Sequence changes in a minibinder against an anti-sigma factor antagonist

A histidine, surrounded by binder side chains, was the most distinctive residue of the site on the target, an anti-sigma factor antagonist from an Armatimonadota bacterium.

Target sequence: MNLKPQTGGEKRLEWSFGNARVRAEDGVLHFEGSFAGVELIPLRAKLVEYAEQLQCDTLTVDLSKVERLEHTGLSILEALRDTMGMKGAKVVLVSPSKPARQMLEITRLALRFEIQG

Starting 63-residue minibinder: MSEEERERSRLISEIYSKHRRFADAVKGDPEYVHIAKFFKRLQREPIPKLSVEQLRELAKSIN

Co-folded model of the target and the binder:
């Protein structure tokens, strides 16, 4: 799968690394696929950069199409929360898929987020 | 040492070994510090307090 790093305005951005895809749209990040492995390191950096530039009070992360969420993928969510928190903003996780919810609960990361759906 | 304690120790060791493998693969990357801090947090809590079943699920979710 070809990597398609895109930078620009905040209207529509898309990142693909390995089997992980993230699409940004107006303060919403749509996570899709498998968030696993060392391939996520560049993705983590890009998503933190995106979050640093946001001007919203809430960053929504849609986890409904996540097929796998491993420890490196969880570190991305923590990084987004920390980044938005430094600006007095919050991160809301919406509609976590069964694999995503299970991993969030096992690692106790679910306790550190507002989860809707 | 009970059977449960032995399996628990094996699973924790397996998870920590996988953390080290990922860290070695990204050594030299400026983001390594952030990933290492996250792994250290998980190793401090909740991993030592997870049930054997939870440890099995966690170990399966790492590659």
């Amino acid at each position: 799968m070809n990597l398609k790093p895109q930078t620009g305005g905040e209207k529509r951005l898309e990142w693909s690394f390995g089997n992980a895809r993230v699409r940004a749209e107006d303060g919403v990040l749509h996570f899709e696929g498998s968030f696993a492995g060392v391939e996520l390191i560049p993705l983590r950096a890009k998503l933190v950069e995106y979050a640093e530039q946001l001007q919203c009070d809430t960053l929504t992360v849609d986890l409904s199409k996540v097929e796998r969420l491993e420890h490196t993928g969880l570190s991305i969510l923590e990084a987004l929360r920390d980044t938005m928190g430094m600006k007095g903003a919050k991160v809301v996780l919406v509609s976590p898929s069964k694999p995503a919810r299970q991993m969030l609960e096992i690692t106790r990361l679910a306790l550190r987020f507002e989860i809707q759906g | 040492m009970s059977e449960e304690e032995r399996e628990r120790s094996r699973l924790i060791s397996e998870i920590y070994s996988k953390h080290r493998r990922f860290a070695d693969a990204v050594k030299g990357d400026p983001e390594y510090v952030h990933i290492a801090k996250f792994f250290k947090r998980l190793q401090r809590e909740p991993i030592p307090k997870l049930s054997v079943e939870q440890l099995r699920e966690l170990a399966k979710s790492i590659n």

All three binder helices met this residue, target His71. Around it, the target offered nonpolar surfaces at Val38, Ile41 and Ile106 and charged side chains at Arg44, Glu78 and Arg112. All structures and outcomes were computational predictions, untested by experiment. Each mutant was built on the current lead, initially the starting design.

1. The change p.His19Gln replaced a helix 1 histidine that lay against target His71 and hydrogen-bonded to it. Following this change, the target was predicted to be bound worse than by the current lead. Binder Gln19 only grazed His71, and binder Leu42 lost contact with it. Despite small gains elsewhere, the flexible amide apparently could not stand in for the ring.

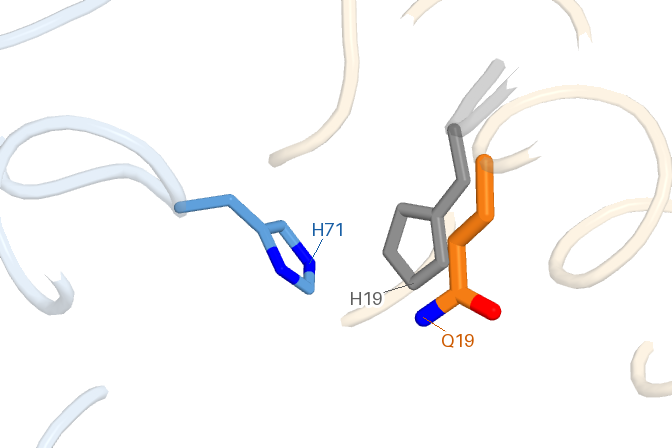
Close-up of p.His19Gln with target His71, showing the old side chain in gray, the new in orange and the target in blue. The close-ups each come from a single predicted structure, whose polar contacts are dashed; a bond that most other predictions lack is treated as absent in the text.

2. In p.Glu31Leu/p.Phe38Met/p.Arg41Leu/p.Glu57Ser, binder Glu31 and Arg41 had formed salt bridges with target Arg44 and Glu78, Phe38 had covered target His71, Leu74, Ser75 and Glu78, and Glu57 had hydrogen-bonded to target Gln102. With the current lead as baseline, the mutant lowered predicted affinity. No reliable pose emerged; removing the charge pairs and the aromatic ring may each have contributed.

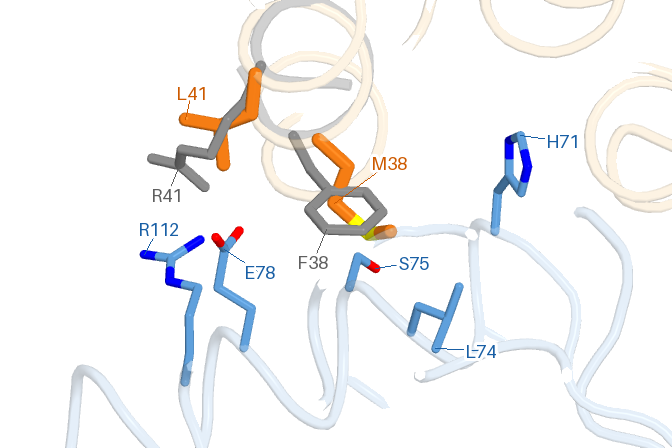
The changes p.Phe38Met/p.Arg41Leu, laid onto the earlier pose, with target His71, Leu74, Ser75, Glu78 and Arg112.

3. The mutant p.His34Val/p.Leu50Ala altered residues resting on target Arg44 and Ile106, respectively. With both in place, the binder was expected to bind far worse. It could not be positioned with confidence, and the smaller side chains possibly left both flanks of the interface underpacked.

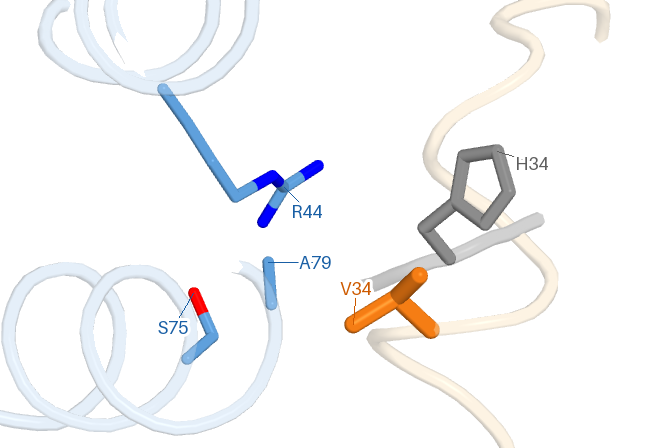
The change p.His34Val with target Arg44, Ser75 and Ala79.

4. In helix 3, p.Glu57Ile replaced the hydrogen-bond partner of target Gln102. The change scarcely moved predicted binding and was not kept. Binder Ile57 lay against target Gln102 and Ile106, a gain perhaps offset by the missing hydrogen bond and lost packing at target Ile41, Ala45 and Ser75.

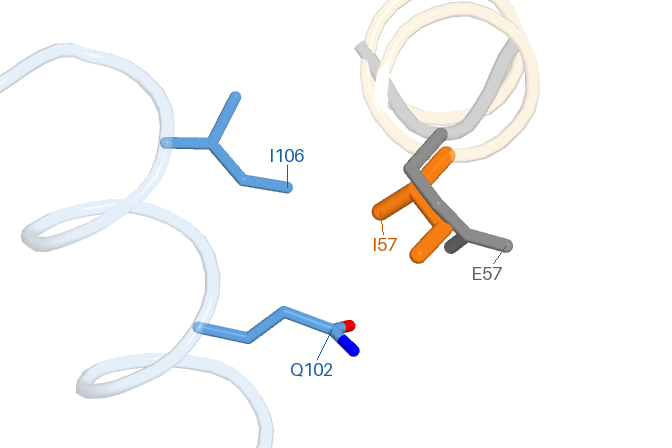
The change p.Glu57Ile with target Gln102 and Ile106.

5. In p.Ile15Val/p.Leu42Glu/p.Leu50Phe/p.Gln54Leu, binder Leu42 had contacted target His71 and Leu50 target Ile106, while the other two had only skimmed the target. Had these changes been adopted, the target was predicted to be held far more weakly. The pose was uncertain. Burying a carboxylate at position 42 was a possible cause, but was not tested alone.

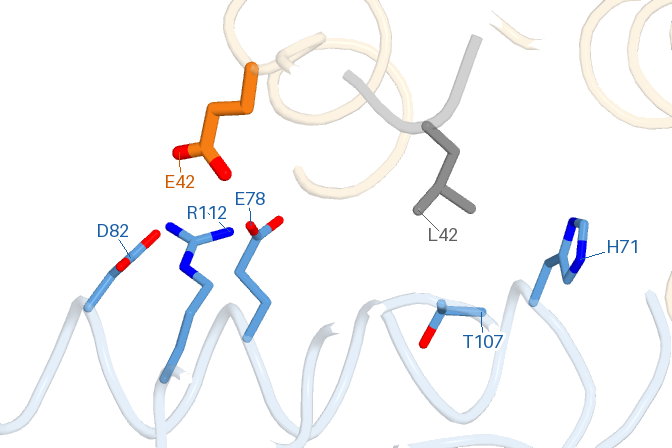
The change p.Leu42Glu, laid onto the earlier pose, with target His71, Glu78, Asp82, Thr107 and Arg112.

6. Near the C-terminus, p.Ile62Gly removed a side chain that touched target His71. Afterwards, the target was predicted to be bound about as well as by the current lead, which stayed. Binder Gly62 made a backbone hydrogen bond to target Glu70, and binder Asn63 gained bonds to target His71 and Thr72. A more flexible tail seemingly traded packing for polar contacts.

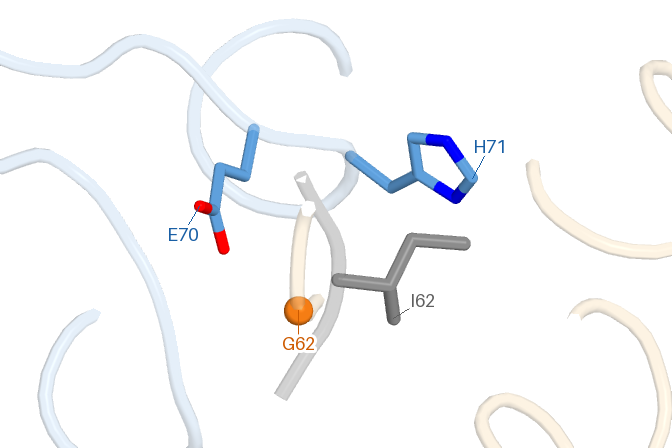
The change p.Ile62Gly with target Glu70 and His71.

7. The mutant p.His19Gln/p.Leu42Ile altered residues that both contacted target His71. Relative to the current lead, it reduced computed affinity. No dependable pose was obtained, but p.His19Gln had been unfavorable alone and could have accounted for the decline.

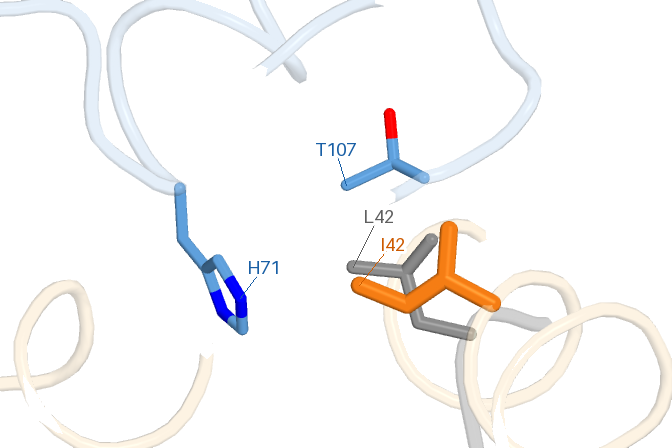
The change p.Leu42Ile with target His71 and Thr107.

8. In p.Leu42Ile/p.Pro46Ala/p.Glu57Ile/p.Ile62Val, binder Leu42 and Ile62 had touched target His71, Pro46 target Thr107 and Arg108, and Glu57 target Gln102. With these in place, the binder was predicted to bind better, and it became the current lead. Each position kept its partners, while binder Ile57 and Gln54 added packing against target Ile106, and binder Lys49 met target Arg108 despite their like charges. Replacing proline may have relaxed helix 2, although no single change could be credited.

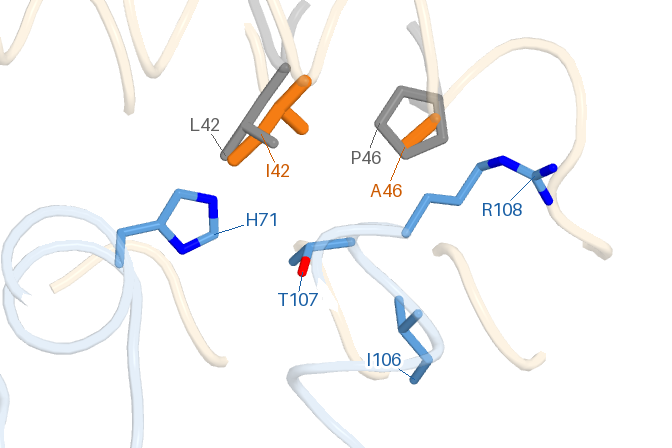
The changes p.Leu42Ile/p.Pro46Ala with target His71, Ile106, Thr107 and Arg108.

9. The mutant p.Phe22His/p.Glu45Asp replaced a ring lying over target Gly37 and Val38 and a glutamate paired with target Arg112. It impaired modelled binding. Binder His22 retained only Val38, Asp45 lost the salt bridge, and Ile42 shifted from target His71 to Thr107. The polar ring probably suited the nonpolar patch less well, and aspartate may have lacked reach.

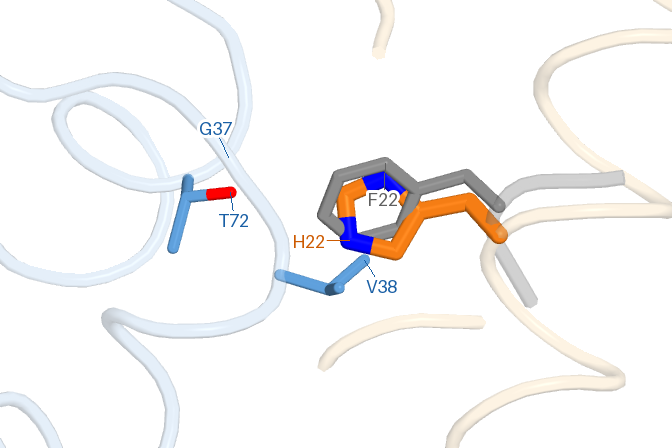
The change p.Phe22His with target Gly37, Val38 and Thr72.

10. In p.Phe22Tyr/p.His34Asp/p.Ile42Tyr/p.Asn63Arg, the first three residues had contacted target Gly37 and Val38, Arg44, and His71, respectively; binder Asn63 had hydrogen-bonded to target Glu70, His71 and Thr72. Adopting the set was expected to give a far weaker hold on the target. The binding mode was unresolved, so crowding by the larger side chains remained a conjecture.

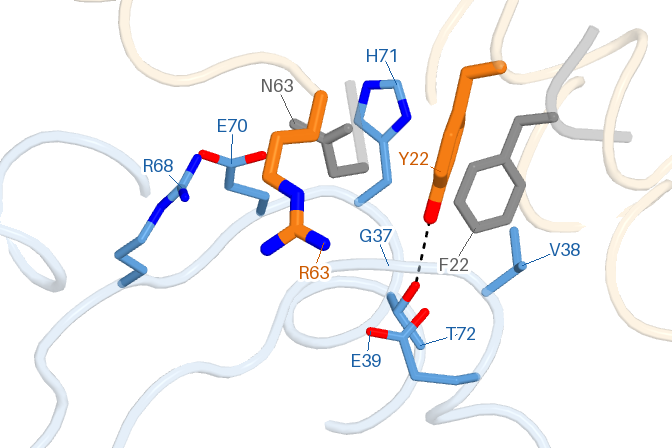
The changes p.Phe22Tyr/p.Asn63Arg with target Gly37, Val38, Glu70, His71 and Thr72, among others.

11. The mutant p.Phe22Tyr/p.Val26Glu altered the helix 1 residues covering target Gly37, Val38 and Ile41. Following these changes, the target was predicted to be bound worse than by the current lead. Binder Tyr22 hydrogen-bonded to target Thr72 and Glu26 paired with target Arg44, but binder Asn63 lost its backbone-to-backbone bonds. The new polar contacts apparently repaid neither that loss nor the cost of shedding water.

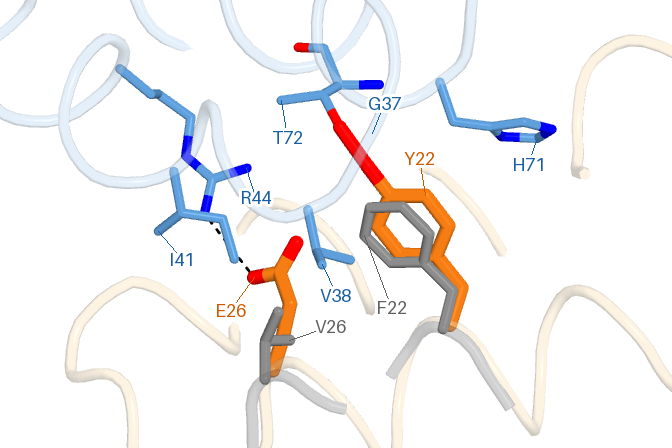
The changes p.Phe22Tyr/p.Val26Glu with target Gly37, Val38, Ile41, Arg44, His71 and Thr72.

12. In p.Glu31Gln/p.Arg41Asp/p.Gln54Ile/p.Ser61His, binder Glu31 and Arg41 had formed salt bridges with target Arg44 and Glu78, Gln54 had touched target Ile106, and Ser61 had hydrogen-bonded to target His71. Against the current lead, predicted affinity fell sharply. No trustworthy pose remained. Aspartate might have repelled Glu78, and histidine might not have fitted the serine's space.

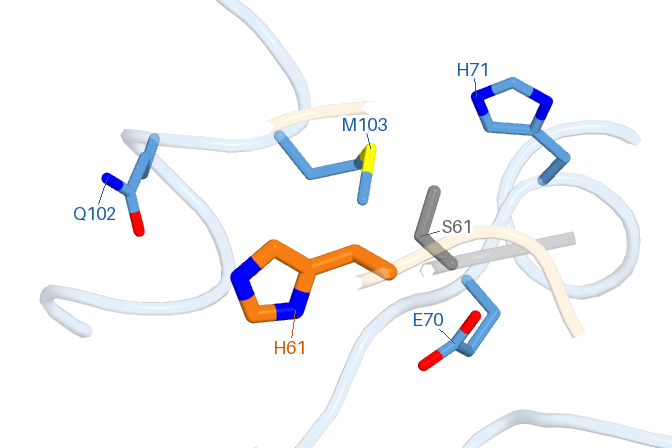
The change p.Ser61His with target Glu70, His71, Gln102 and Met103.

13. The mutant p.Val26Ile/p.His34Lys replaced a valine on target Val38 and Ile41 and a histidine on target Arg44. With the pair in place, the binder was expected to bind better, and it became the current lead. Binder Ile26 kept only Val38 and Lys34 hardly reached Arg44, but binder Ile35 now met Arg44 and Phe38 reached target Leu109. The benefit may therefore have come from neighbors settling differently.

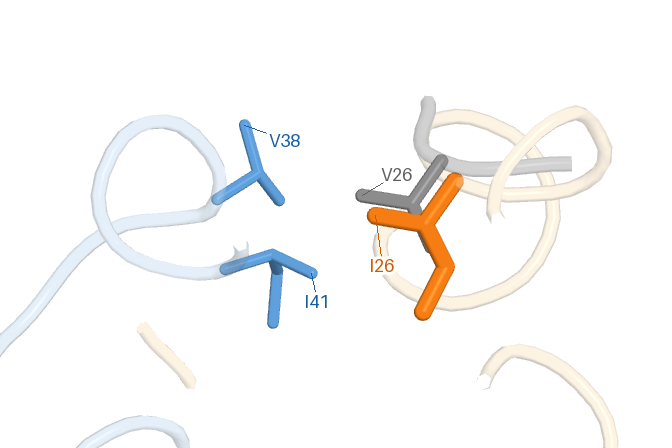
The change p.Val26Ile with target Val38 and Ile41.

14. In p.Ile57Glu/p.Asn63Gln, binder Ile57 had rested on target Gln102 and Ile106, and Asn63 had engaged target Ala36, Glu70, His71 and Thr72. The mutant greatly impaired predicted binding. Binder Glu57 made only glancing contact, and Gln63 kept its backbone bonds but lost Ala36 and Glu70. Glutamate and isoleucine had performed alike in mutant 4, which pointed tentatively to position 63, although the background differed.

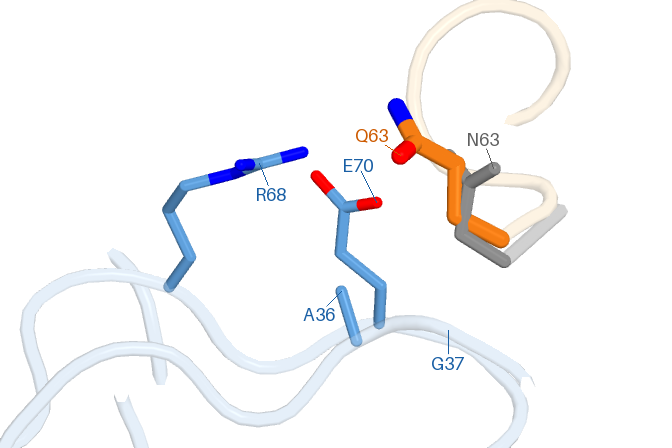
The change p.Asn63Gln with target Ala36, Gly37, Arg68 and Glu70.

15. In p.His19Val/p.Ile42His/p.Ile57Phe/p.Leu58Ile, binder His19, Ile42 and Leu58 had surrounded target His71, while Ile57 and Leu58 had touched target Ile106. Had the set been adopted, the target was expected to be held far more weakly. The complex was too uncertain to interpret, though a disrupted enclosure around His71 was plausible.

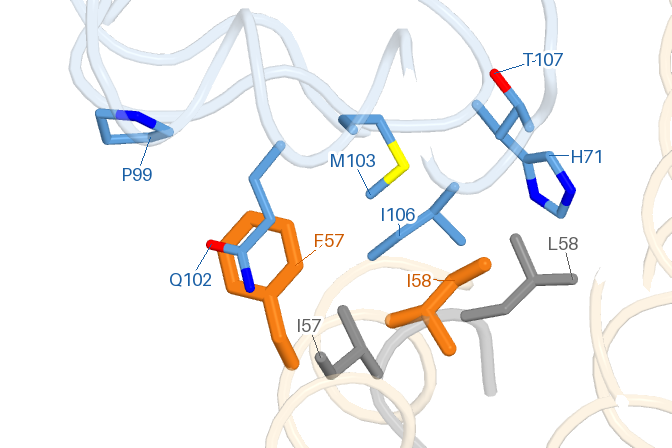
The changes p.Ile57Phe/p.Leu58Ile with target His71, Pro99, Gln102, Met103, Ile106 and Thr107.

16. Alone, p.Ile57Phe replaced the side chain on target Gln102 and Ile106. Following this change, the target was predicted to be bound far worse than by the current lead. The ring kept both partners and added target Met103, but binder Ser61 lost a hydrogen bond to target His71. Its bulk may have displaced the end of helix 3.

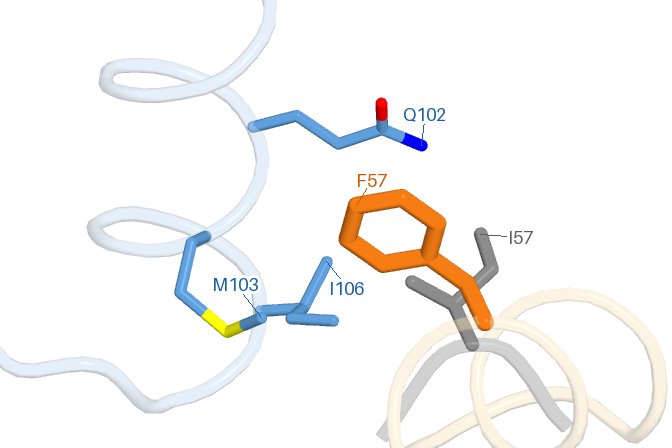
The change p.Ile57Phe with target Gln102, Met103 and Ile106.

17. The change p.Leu50Ile altered a loop residue touching target Ile106. It kept computed affinity near the current lead's baseline and was not retained. The similarly sized isoleucine preserved that contact, and small shifts elsewhere, including a lost backbone hydrogen bond at binder Ser61, apparently had little net effect.

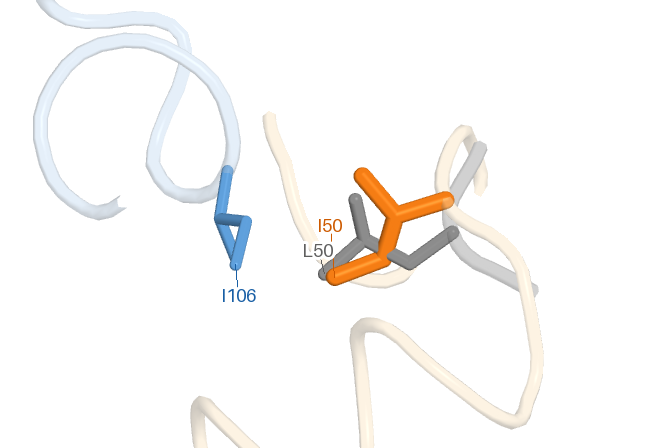
The change p.Leu50Ile with target Ile106.

18. In helix 2, p.Phe39Tyr added a hydroxyl to a ring abutting target His71. With it in place, the binder was predicted to bind worse. The ring still met His71, but binder Ser61 lost part of its hydrogen bonding to that residue, suggesting that the hydroxyl disturbed a close fit.

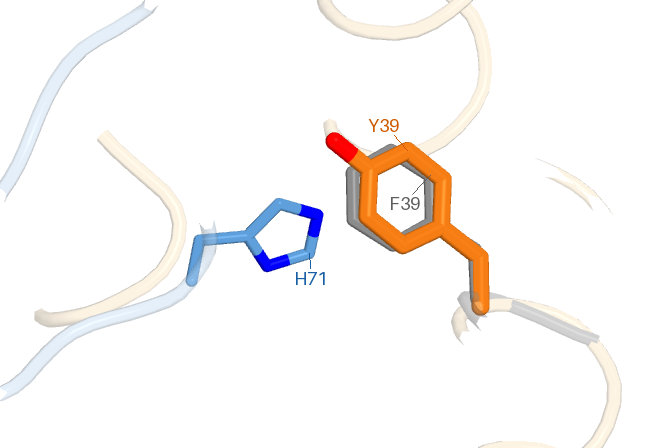
The change p.Phe39Tyr with target His71.

19. In helix 1, p.Ala23Leu replaced a residue with no persistent target contact. It greatly improved predicted binding and was carried forward. Binder Leu23 also made no lasting contact, so the interface did not explain the gain. Better packing within the binder was one possibility.

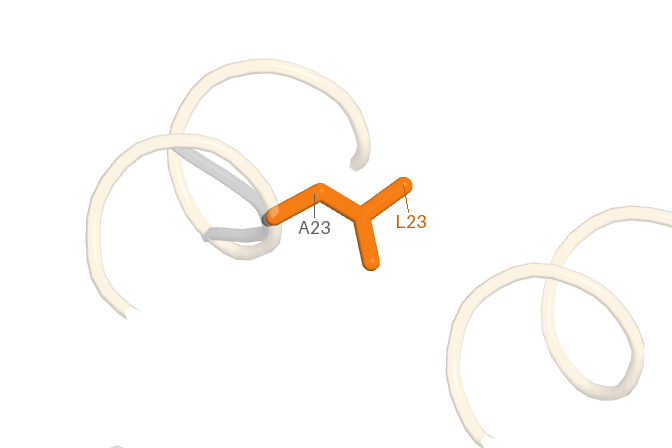
The change p.Ala23Leu, with no target residue near enough to draw.

Mutant 19 was the best design overall, with a confidently modelled interface and far better predicted binding than the start. It carried p.Ala23Leu/p.Val26Ile/p.His34Lys/p.Leu42Ile/p.Pro46Ala/p.Glu57Ile/p.Ile62Val.

Final sequence: MSEEERERSRLISEIYSKHRRFLDAIKGDPEYVKIAKFFKRIQREAIPKLSVEQLRILAKSVN

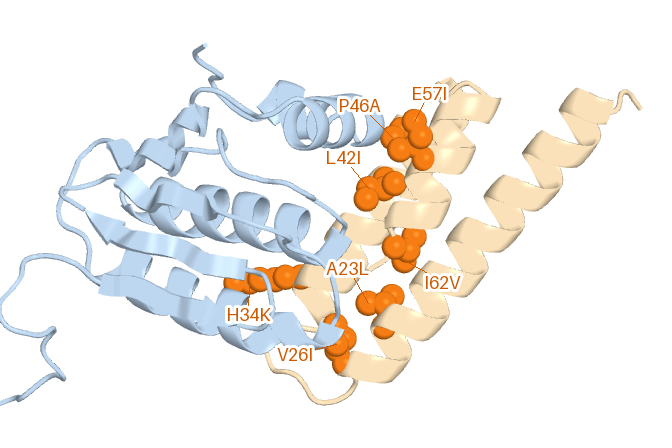
The final complex, with the target pale blue, the binder pale orange and side chains differing from the start as orange spheres.

The predictions favored enclosing target His71 with binder His19, Phe39 and aliphatic residues at 42, 58 and 62, supported by hydrogen bonds from the compact Ser61 and Asn63. On the flanks, they favored nonpolar binder residues at 22 and 26 over target Val38, Phe38 over target Leu74, and medium aliphatic side chains at 50 and 57 against target Ile106. Binder Glu31 and Arg41 complemented target Arg44 and Glu78, and leucine was strongly preferred to alanine at binder position 23, outside the interface. The clearest things to avoid in the binder were glutamine at 19, tyrosine at 39 and phenylalanine at 57. Combined changes also argued, less directly, against polar residues at 22 and 26, charged or aromatic residues at 42, larger residues at 61 and 63, and breaking the salt bridges.